# Minibinder design review: a CpaF/VirB11 family protein

The target is a CpaF/VirB11 family protein from Enterobacterales, possibly a single domain of it.

Target sequence: GDMPRFMEKAVEYGKTIFIVGETGSGKTTYMKTLLHSIPRHLRLTTIEDNPEIRFYHHTNYVHLFYPADAGDNAIITPGRLIRANYRMNPDRMLLAEIRGQEAWDALKIVGSGHEGLMTSLHAGSPEECIEGLIDRCYENPDCRNMPFDVLLRKVLKSVDVIVSIDIHGDIRRMSDVYFKP

Starting binder: RKSRIFIKKGKKIVIPIEFNEDDYDEEDLEWKKEIAEIIIDIFEEAAKNVDDIEVEIVSYDGGIYFR

A model of the two together, with the target as the first chain:
């Protein structure tokens, strides 16, 4: 089918998009190719540990960076920056990568009605992405006692698109895609 | 042009964040100012009970960078 056009529309319409793959698979590079589909005048925030996302055709953005070597007790964490986005109220939030308990914060902001979260996660498939999100949510104390089936339903309700990326001498390949009806 | 805001225990260095006003209408410029205030509030609150904390807020090309 016409998958690149579909992904452009998903971005344009503010769908929640998870890009998954292994380290070095090109997840961030693929995310960058999708940025052109974001309407030009929207208010954008990014949350990253390394400054890699650049806007060449958008002017209304703020980059939020957190220290890469910060531990769980750090003052500046990706979770705090995600929660700050509640007050900032951007049209789109670009979270470079989910690595830990901030997964729960990301799901909460999507569940509050914020559209257009785009992020990445180390996973080999859409199924592994869902499992990985649940695992990372359980690292968050807020989820410690949440029944698995409740958390699974929240994850599935929040995520619109999961795209698996593999760079293997070829251009990026979408190996599988999950779509919420 | 780049701007930095440094917050250090016992020492505060404030560097104004500057934007090209011609690129933004008044609402969007106000939004960027609100973001700076929100960030300062959050990290001042987070740091109030922590000794020997060093917070560096760095802005370039519209970015705010923490250490």
């Amino acid at each position: 089918g016409d998958m690149p056009r579909f992904m452009e529309k998903a971005v344009e319409y503010g769908k929640t998009i998870f890009i998954v793959g292994e380290t070095g698979s090109g997840k961030t590079t693929y995310m960058k190719t999708l940025l052109h589909s974001i309407p030009r005048h929207l208010r954008l925030t990014t949350i990253e540990d390394n400054p890699e996302i650049r806007f060449y055709h958008h002017t209304n953005y703020v980059h939020l960076f957190y220290p890469a070597d910060a531990g769980d007790n750090a003052i500046i964490t990706p979770g705090r920056l995600i929660r700050a986005n509640y007050r900032m109220n951007p049209d789109r939030m670009l979270l470079a990568e989910i690595r830990g308990q901030e997964a729960w914060d990301a799901l909460k902001i999507v569940g509050s009605g914020h559209e257009g979260l785009m992020t990445s996660l180390h996973a080999g498939s859409p199924e592994e992405c869902i499992e990985g999100l649940i695992d990372r949510c359980y690292e968050n104390p807020d989820c410690r006692n949440m029944p698995f089936d409740v958390l699974l339903r929240k994850v599935l309700k929040s995520v619109d698109v999961i795209v698996s990326i593999d760079i293997h001498g070829d251009i990026r390949r979408m190996s599988d895609v999950y779509f919420k009806p | 042009r780049k701007s930095r805001i440094f917050i250090k225990k016992g020492k505060k260095i404030v560097i104004p964040i500057e934007f090209n006003e011609d690129d933004y209408d008044e609402e969007d410029l106000e939004w960027k100012k609100e973001i700076a205030e929100i960030i300062i509030d959050i990290f001042e609150e987070a740091a109030k009970n922590v000794d020997d904390i060093e917070v560096e807020i760095v802005s370039y090309d519209g970015g705010i960078y923490f250490r």

Nothing here is measured: all structures and effects on binding are a model's predictions.

## Y60L+R67K

If Y60L+R67K is introduced, predicted binding stays about the same. The starting binder has no reliable placement on the target, and in the mutant neither binder L60, on strand 3, nor K67, at the chain's end, makes a lasting contact. The starting design remains the parent.

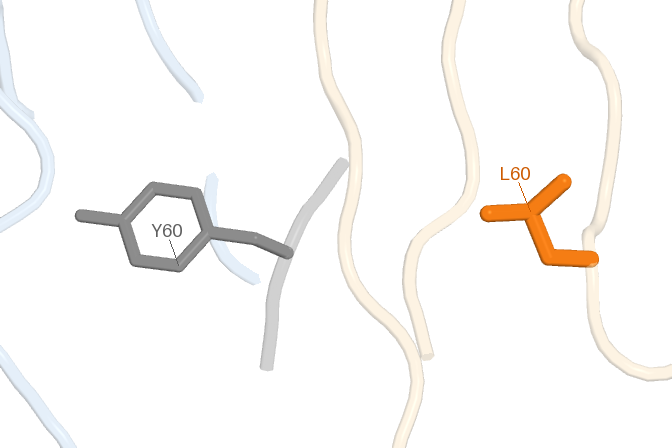
Y60L, with the old binder overlaid on the new pose and no target residue near enough to draw; close-ups show old side chains in gray, new ones in orange and target residues in blue. In every panel, a dashed line is a polar contact in that particular model; a bond that most other predictions lack is treated as absent in the text.

## F43D+Y60R

Judged against the parent, the F43D+Y60R mutant's predicted hold is looser. Charges replace aromatic rings on the binder's helix and strand 3. Neither design docks convincingly, so contacts cannot explain the loss, and both changes are dropped.

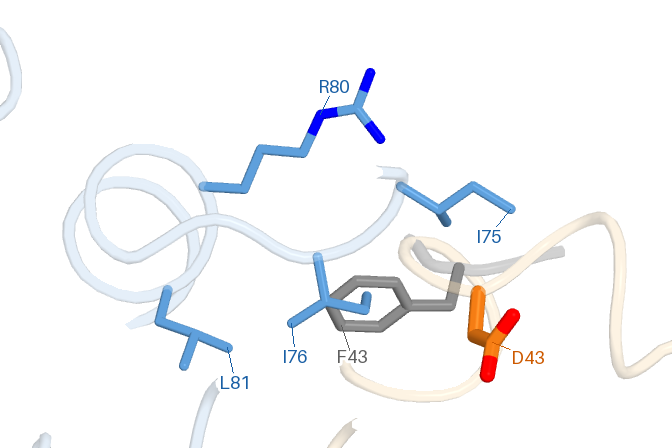
F43D beside target I75, I76, R80 and L81.

## I35S+I39A+I42E

With I35S+I39A+I42E, the binder is expected to bind more tightly. A defined pose emerges, with the binder's helix against a target helix. Binder S35 rests on target M88, which A39 only grazes. Binder E42 lies against target R80 and A84 and forms salt bridges with R80 and R87. An acid plausibly suits this arginine-bearing surface better than isoleucine, although the three changes share the credit. This mutant becomes the parent.

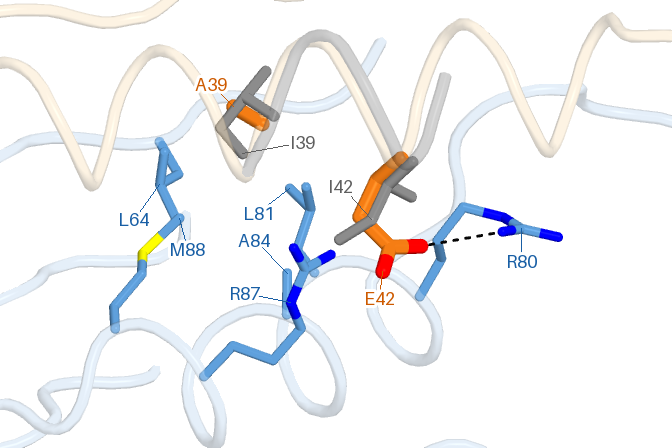
I42E and I39A with target L64, R80, L81, A84, R87 and M88.

## I38R

With I38R in place, predicted binding falls. In the parent, I38 on the binder's helix nestles against target A84, R87 and M88; the mutant has no dependable pose. Arginine probably fits this largely nonpolar spot poorly and brings a like charge close to target R87. I38 stays.

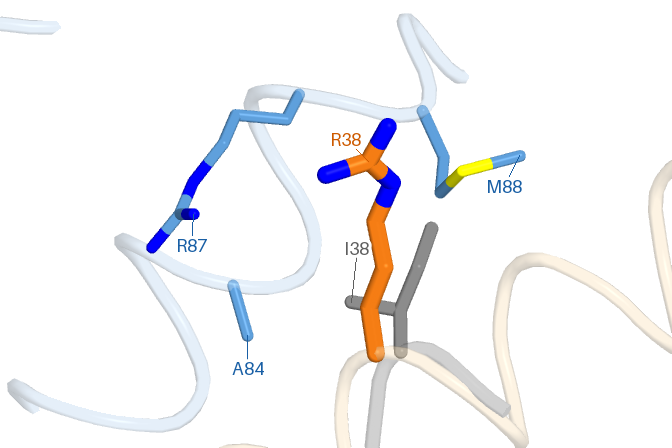
I38R facing target A84, R87 and M88.

## I7L+E42D+F66I

The binder is changed by I7L+E42D+F66I, and the prediction is impaired binding. The model can no longer place it reliably. In the parent, binder I7 makes no lasting contact, E42 pairs with target R80 and R87, and F66 touches target I76 and L81 while sharing a backbone hydrogen bond with F65. The shorter acid or the missing ring could be responsible. None of the changes is kept.

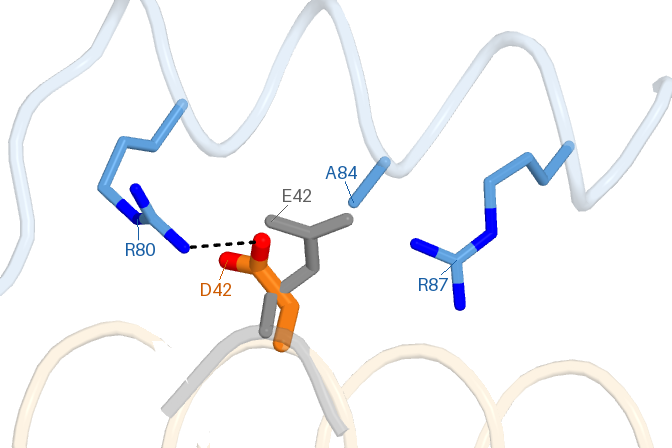
E42D near target R80, A84 and R87.

## P16L

If P16L is introduced, predicted binding improves greatly. P16, on the binder's strand 2, has no persistent target contact, whereas L16 lies against target F65 and hydrogen-bonds to it backbone to backbone. Proline lacks an amide hydrogen and disrupts sheets, so leucine likely lets this strand pair with the target's.

Contacts also appear along the strand: binder K12 forms a salt bridge with target D69, V14 meets target I76, and F19 meets target V62. This mutant is the new parent.

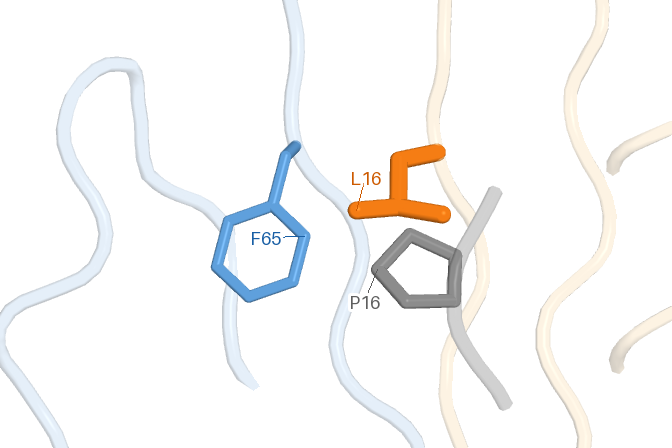
P16L by target F65, with the old binder overlaid on the new pose.

## E18P+F19I

Judged against the parent, the E18P+F19I mutant's modelled hold is much looser. Binder E18 loses its backbone hydrogen bond and side-chain contact with target H63, and position 19 leaves target V62. The pose shifts: binder I53 reaches target I75, but the interactions noted for binder K12, V14 and L16 disappear. Proline probably breaks the strand pairing, though F19I may contribute. The parent stands.

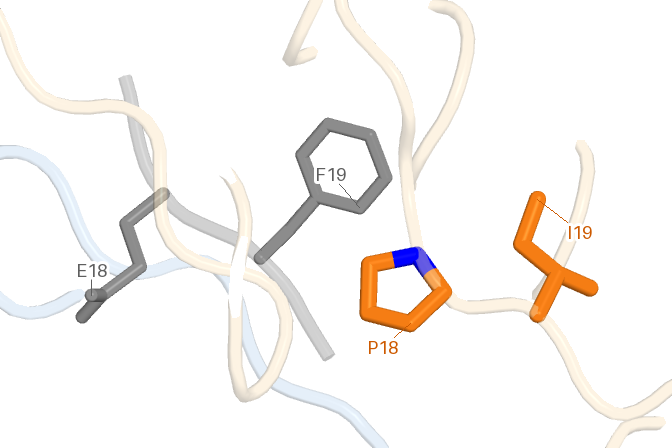
E18P+F19I, with the old binder overlaid on the new pose and no target residue within drawing range.

## I38V

With I38V, the binder is expected to bind far less tightly. Valine still touches target A84, R87 and M88, while the distant salt bridge from binder K12 to target D69 is lost. A side chain one carbon shorter may fill the site less well, but the local contacts hardly explain so large a drop. I38 is retained.

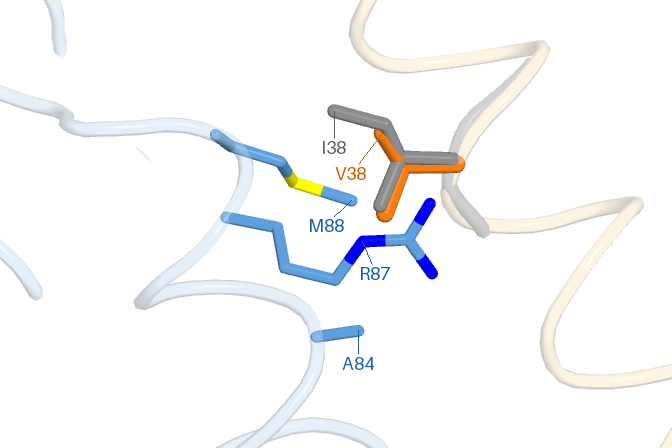
I38V against target A84, R87 and M88.

## V14A

With V14A in place, predicted binding falls sharply. V14, on the binder's strand 2, sits against target I76, whereas alanine only brushes target P67. In this parent, valine's nonpolar bulk appears to help seat the strand. The change is dropped.

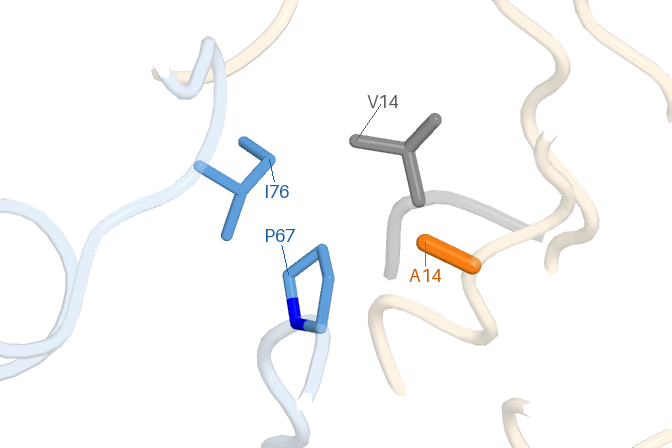
V14A near target P67 and I76.

## L16W

The binder is changed by L16W, and severe impairment of binding is predicted. Binder L16's hydrogen bond and packing with target F65 give way to a glancing contact with target H63. Tryptophan has the amide hydrogen that proline lacks, but may be too bulky to let the strands close up. L16 stays.

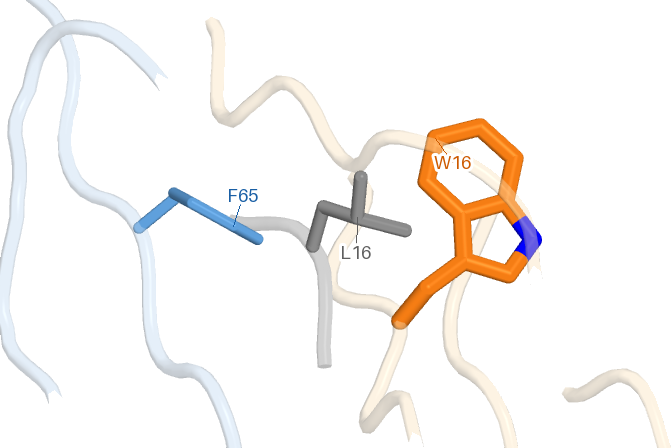
L16W beside target F65.

## K32L

If K32L is introduced, predicted binding weakens greatly. K32, on the binder's helix, hydrogen-bonds to the backbone of target T59 and lies along N60 and V62. Leucine cannot make that bond and only skims target N60, Y61 and V62. The pose also moves, undoing the links of binder K12, V14 and L16 to target D69, I76 and F65. That wider rearrangement may matter more than the lost bond. K32 is kept.

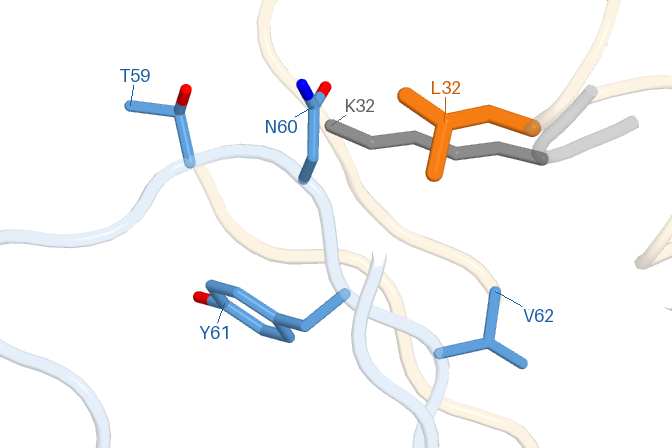
K32L with target T59, N60, Y61 and V62.

## I38W

Judged against the parent, the I38W mutant's predicted hold is far looser. Binder I38's contacts with target A84, R87 and M88 are replaced by an uncertain placement of the whole binder. With arginine, valine and tryptophan all faring worse, the site seems selective for isoleucine's size and shape. The parent is unchanged.

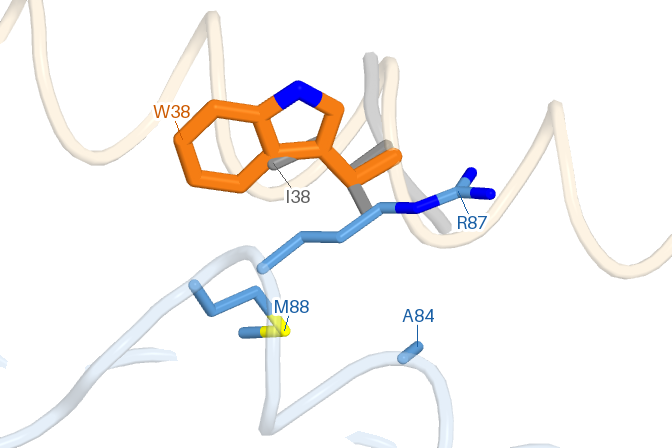
I38W at target A84, R87 and M88.

## E18N+D28F

With E18N+D28F, the binder is expected to bind much less tightly. Binder D28, on the helix, has a salt bridge to target R43 and a hydrogen bond to N60; phenylalanine can only lean on N60. Binder N18 loses the contacts E18 has with target H63.

The pose shifts so that binder I64 pairs with the backbone of target H63 and F65 and touches L64, while binder K12, V14 and L16 lose their links. Losing the charged anchor may permit this alternative pairing, but neither change is isolated. Both are discarded.

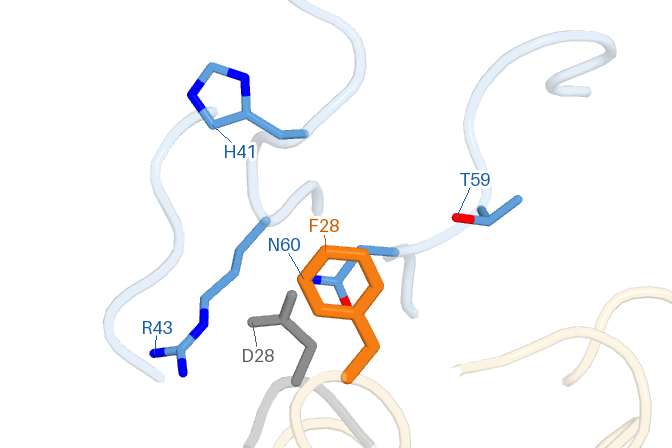
D28F among target H41, R43, T59 and N60.

## L16P+D28N+E42D

With L16P+D28N+E42D in place, predicted binding falls steeply, and no trustworthy pose remains. Binder position 16 reverts to proline opposite target F65, D28 loses the charge that pairs with target R43, and the acid facing target R80 is shortened. Given the effect of P16L alone, the reversion could account for much of this. The parent carries on.

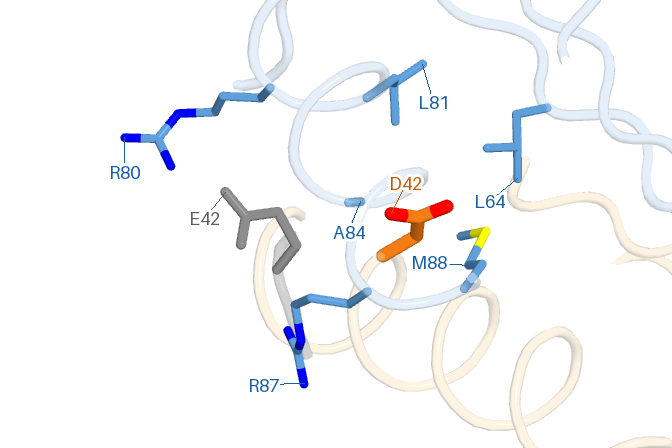
E42D with target L64, R80, L81, A84, R87 and M88, the mutant overlaid on the earlier design's pose.

## K2R

The binder is changed by K2R, and the predicted result is a large loss of binding. On the binder's strand 1, lysine and arginine carry the same charge and both merely graze target Y61. The contacts do not explain the drop. K2 stays.

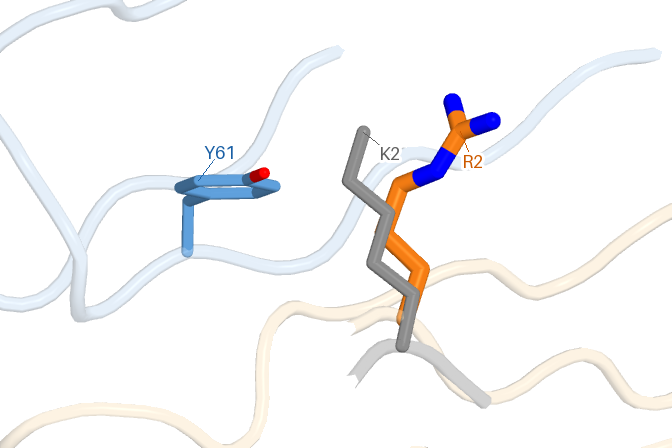
K2R near target Y61.

## K2R+L16K+A46V

If K2R+L16K+A46V is introduced, predicted binding weakens greatly. The pose becomes uncertain. Lysine replaces the binder leucine that lies on target F65, and valine may crowd the spot where binder A46 meets target R80. Because K2R is costly alone, neither can be blamed with confidence. All three changes are dropped.

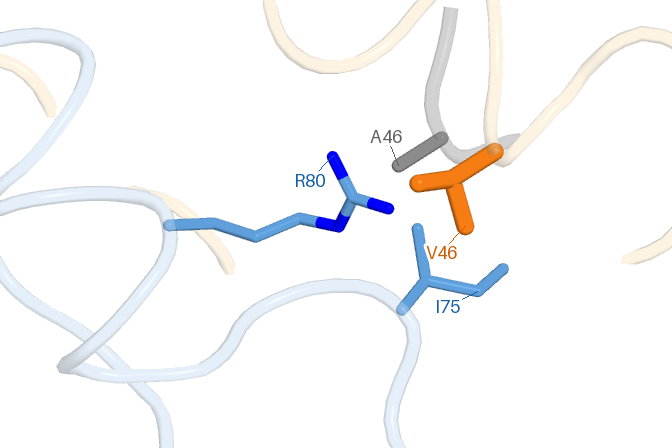
A46V next to target I75 and R80.

## I15L+Y24V

Judged against the parent, the I15L+Y24V mutant's predicted hold is firmer. On the binder's strand 2, I15 touches target L81, and L15 reaches I76 as well. In the binder's loop, Y24 only brushes target T59, whereas V24 settles against T59 and N60. Neighbouring binder D23 gains contact with target T59, including a hydrogen bond through the backbone.

Binder V14 gives up its close packing with target I76, and binder W31 leaves target N60 and Y61. A snugger fit at either changed site could outweigh those losses. This mutant becomes the parent.

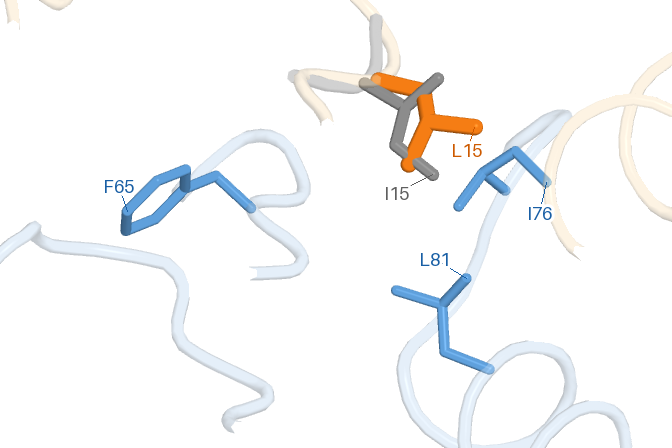
I15L with target F65, I76 and L81.

## V14A+K32I+N49D

With V14A+K32I+N49D, the binder is expected to bind about as tightly. Binder V14 now only skims target Y66, P67 and I76, which may be why alanine is tolerated here. Binder I32 keeps target V62 but loses N60 and the hydrogen bond to T59. Binder position 49 makes no lasting contact either way.

Elsewhere, binder N20 hydrogen-bonds to the backbone of target T59, W31 regains target N60, and K9 meets target I75, possibly compensating. The parent is retained.

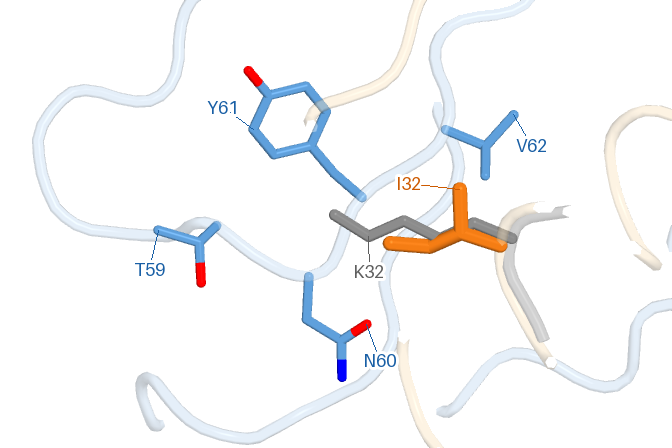
K32I with target T59, N60, Y61 and V62.

## The final design

The best design carries I15L+P16L+Y24V+I35S+I39A+I42E. It has a confidently modelled interface and is predicted to bind far better than the start.

Final binder: RKSRIFIKKGKKIVLLIEFNEDDVDEEDLEWKKESAEIAIDEFEEAAKNVDDIEVEIVSYDGGIYFR

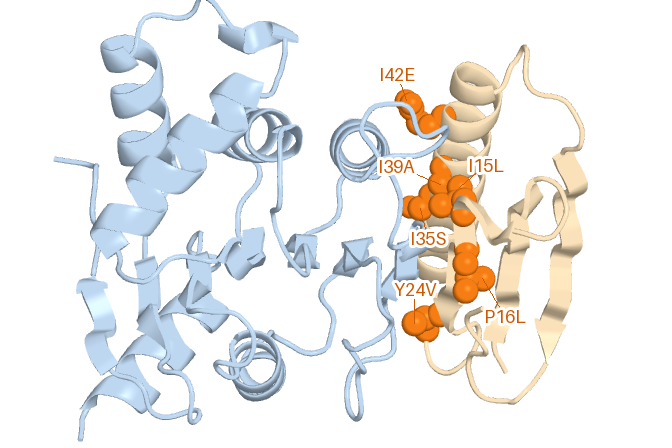
The final complex, with the target in pale blue, the binder in pale orange and side chains that differ from the start as orange spheres.

## What this target wants

The predictions favor a binder strand paired with the target's, through backbone hydrogen bonds from binder L16 to target F65 and from E18 to H63. Leucine at 16 has the clearest support. Nonpolar binder L15, I17 and F19 cover target I76 and L81, L64, and V62 respectively, while binder K12 pairs with target D69.

On the binder's helix, they favor isoleucine at 38 against target A84, R87 and M88, with small residues at 35 and 39. Acidic binder D28, D41 and E42 face target R43, R87 and R80. Binder W31 spans target R43, T45, V62 and P90, and binder F43, A46 and V50 gather around target I75. Binder D23, V24 and K32 engage the target's T59–N60 loop, though positions 32 and 14 appear to depend on context.

The predictions argue against proline in the pairing strand, tryptophan at binder 16, any tried replacement of I38, K32L and, for unclear reasons, K2R. Removing the charge at binder 28 or shortening E42 also looks risky, although those changes appear only in combination.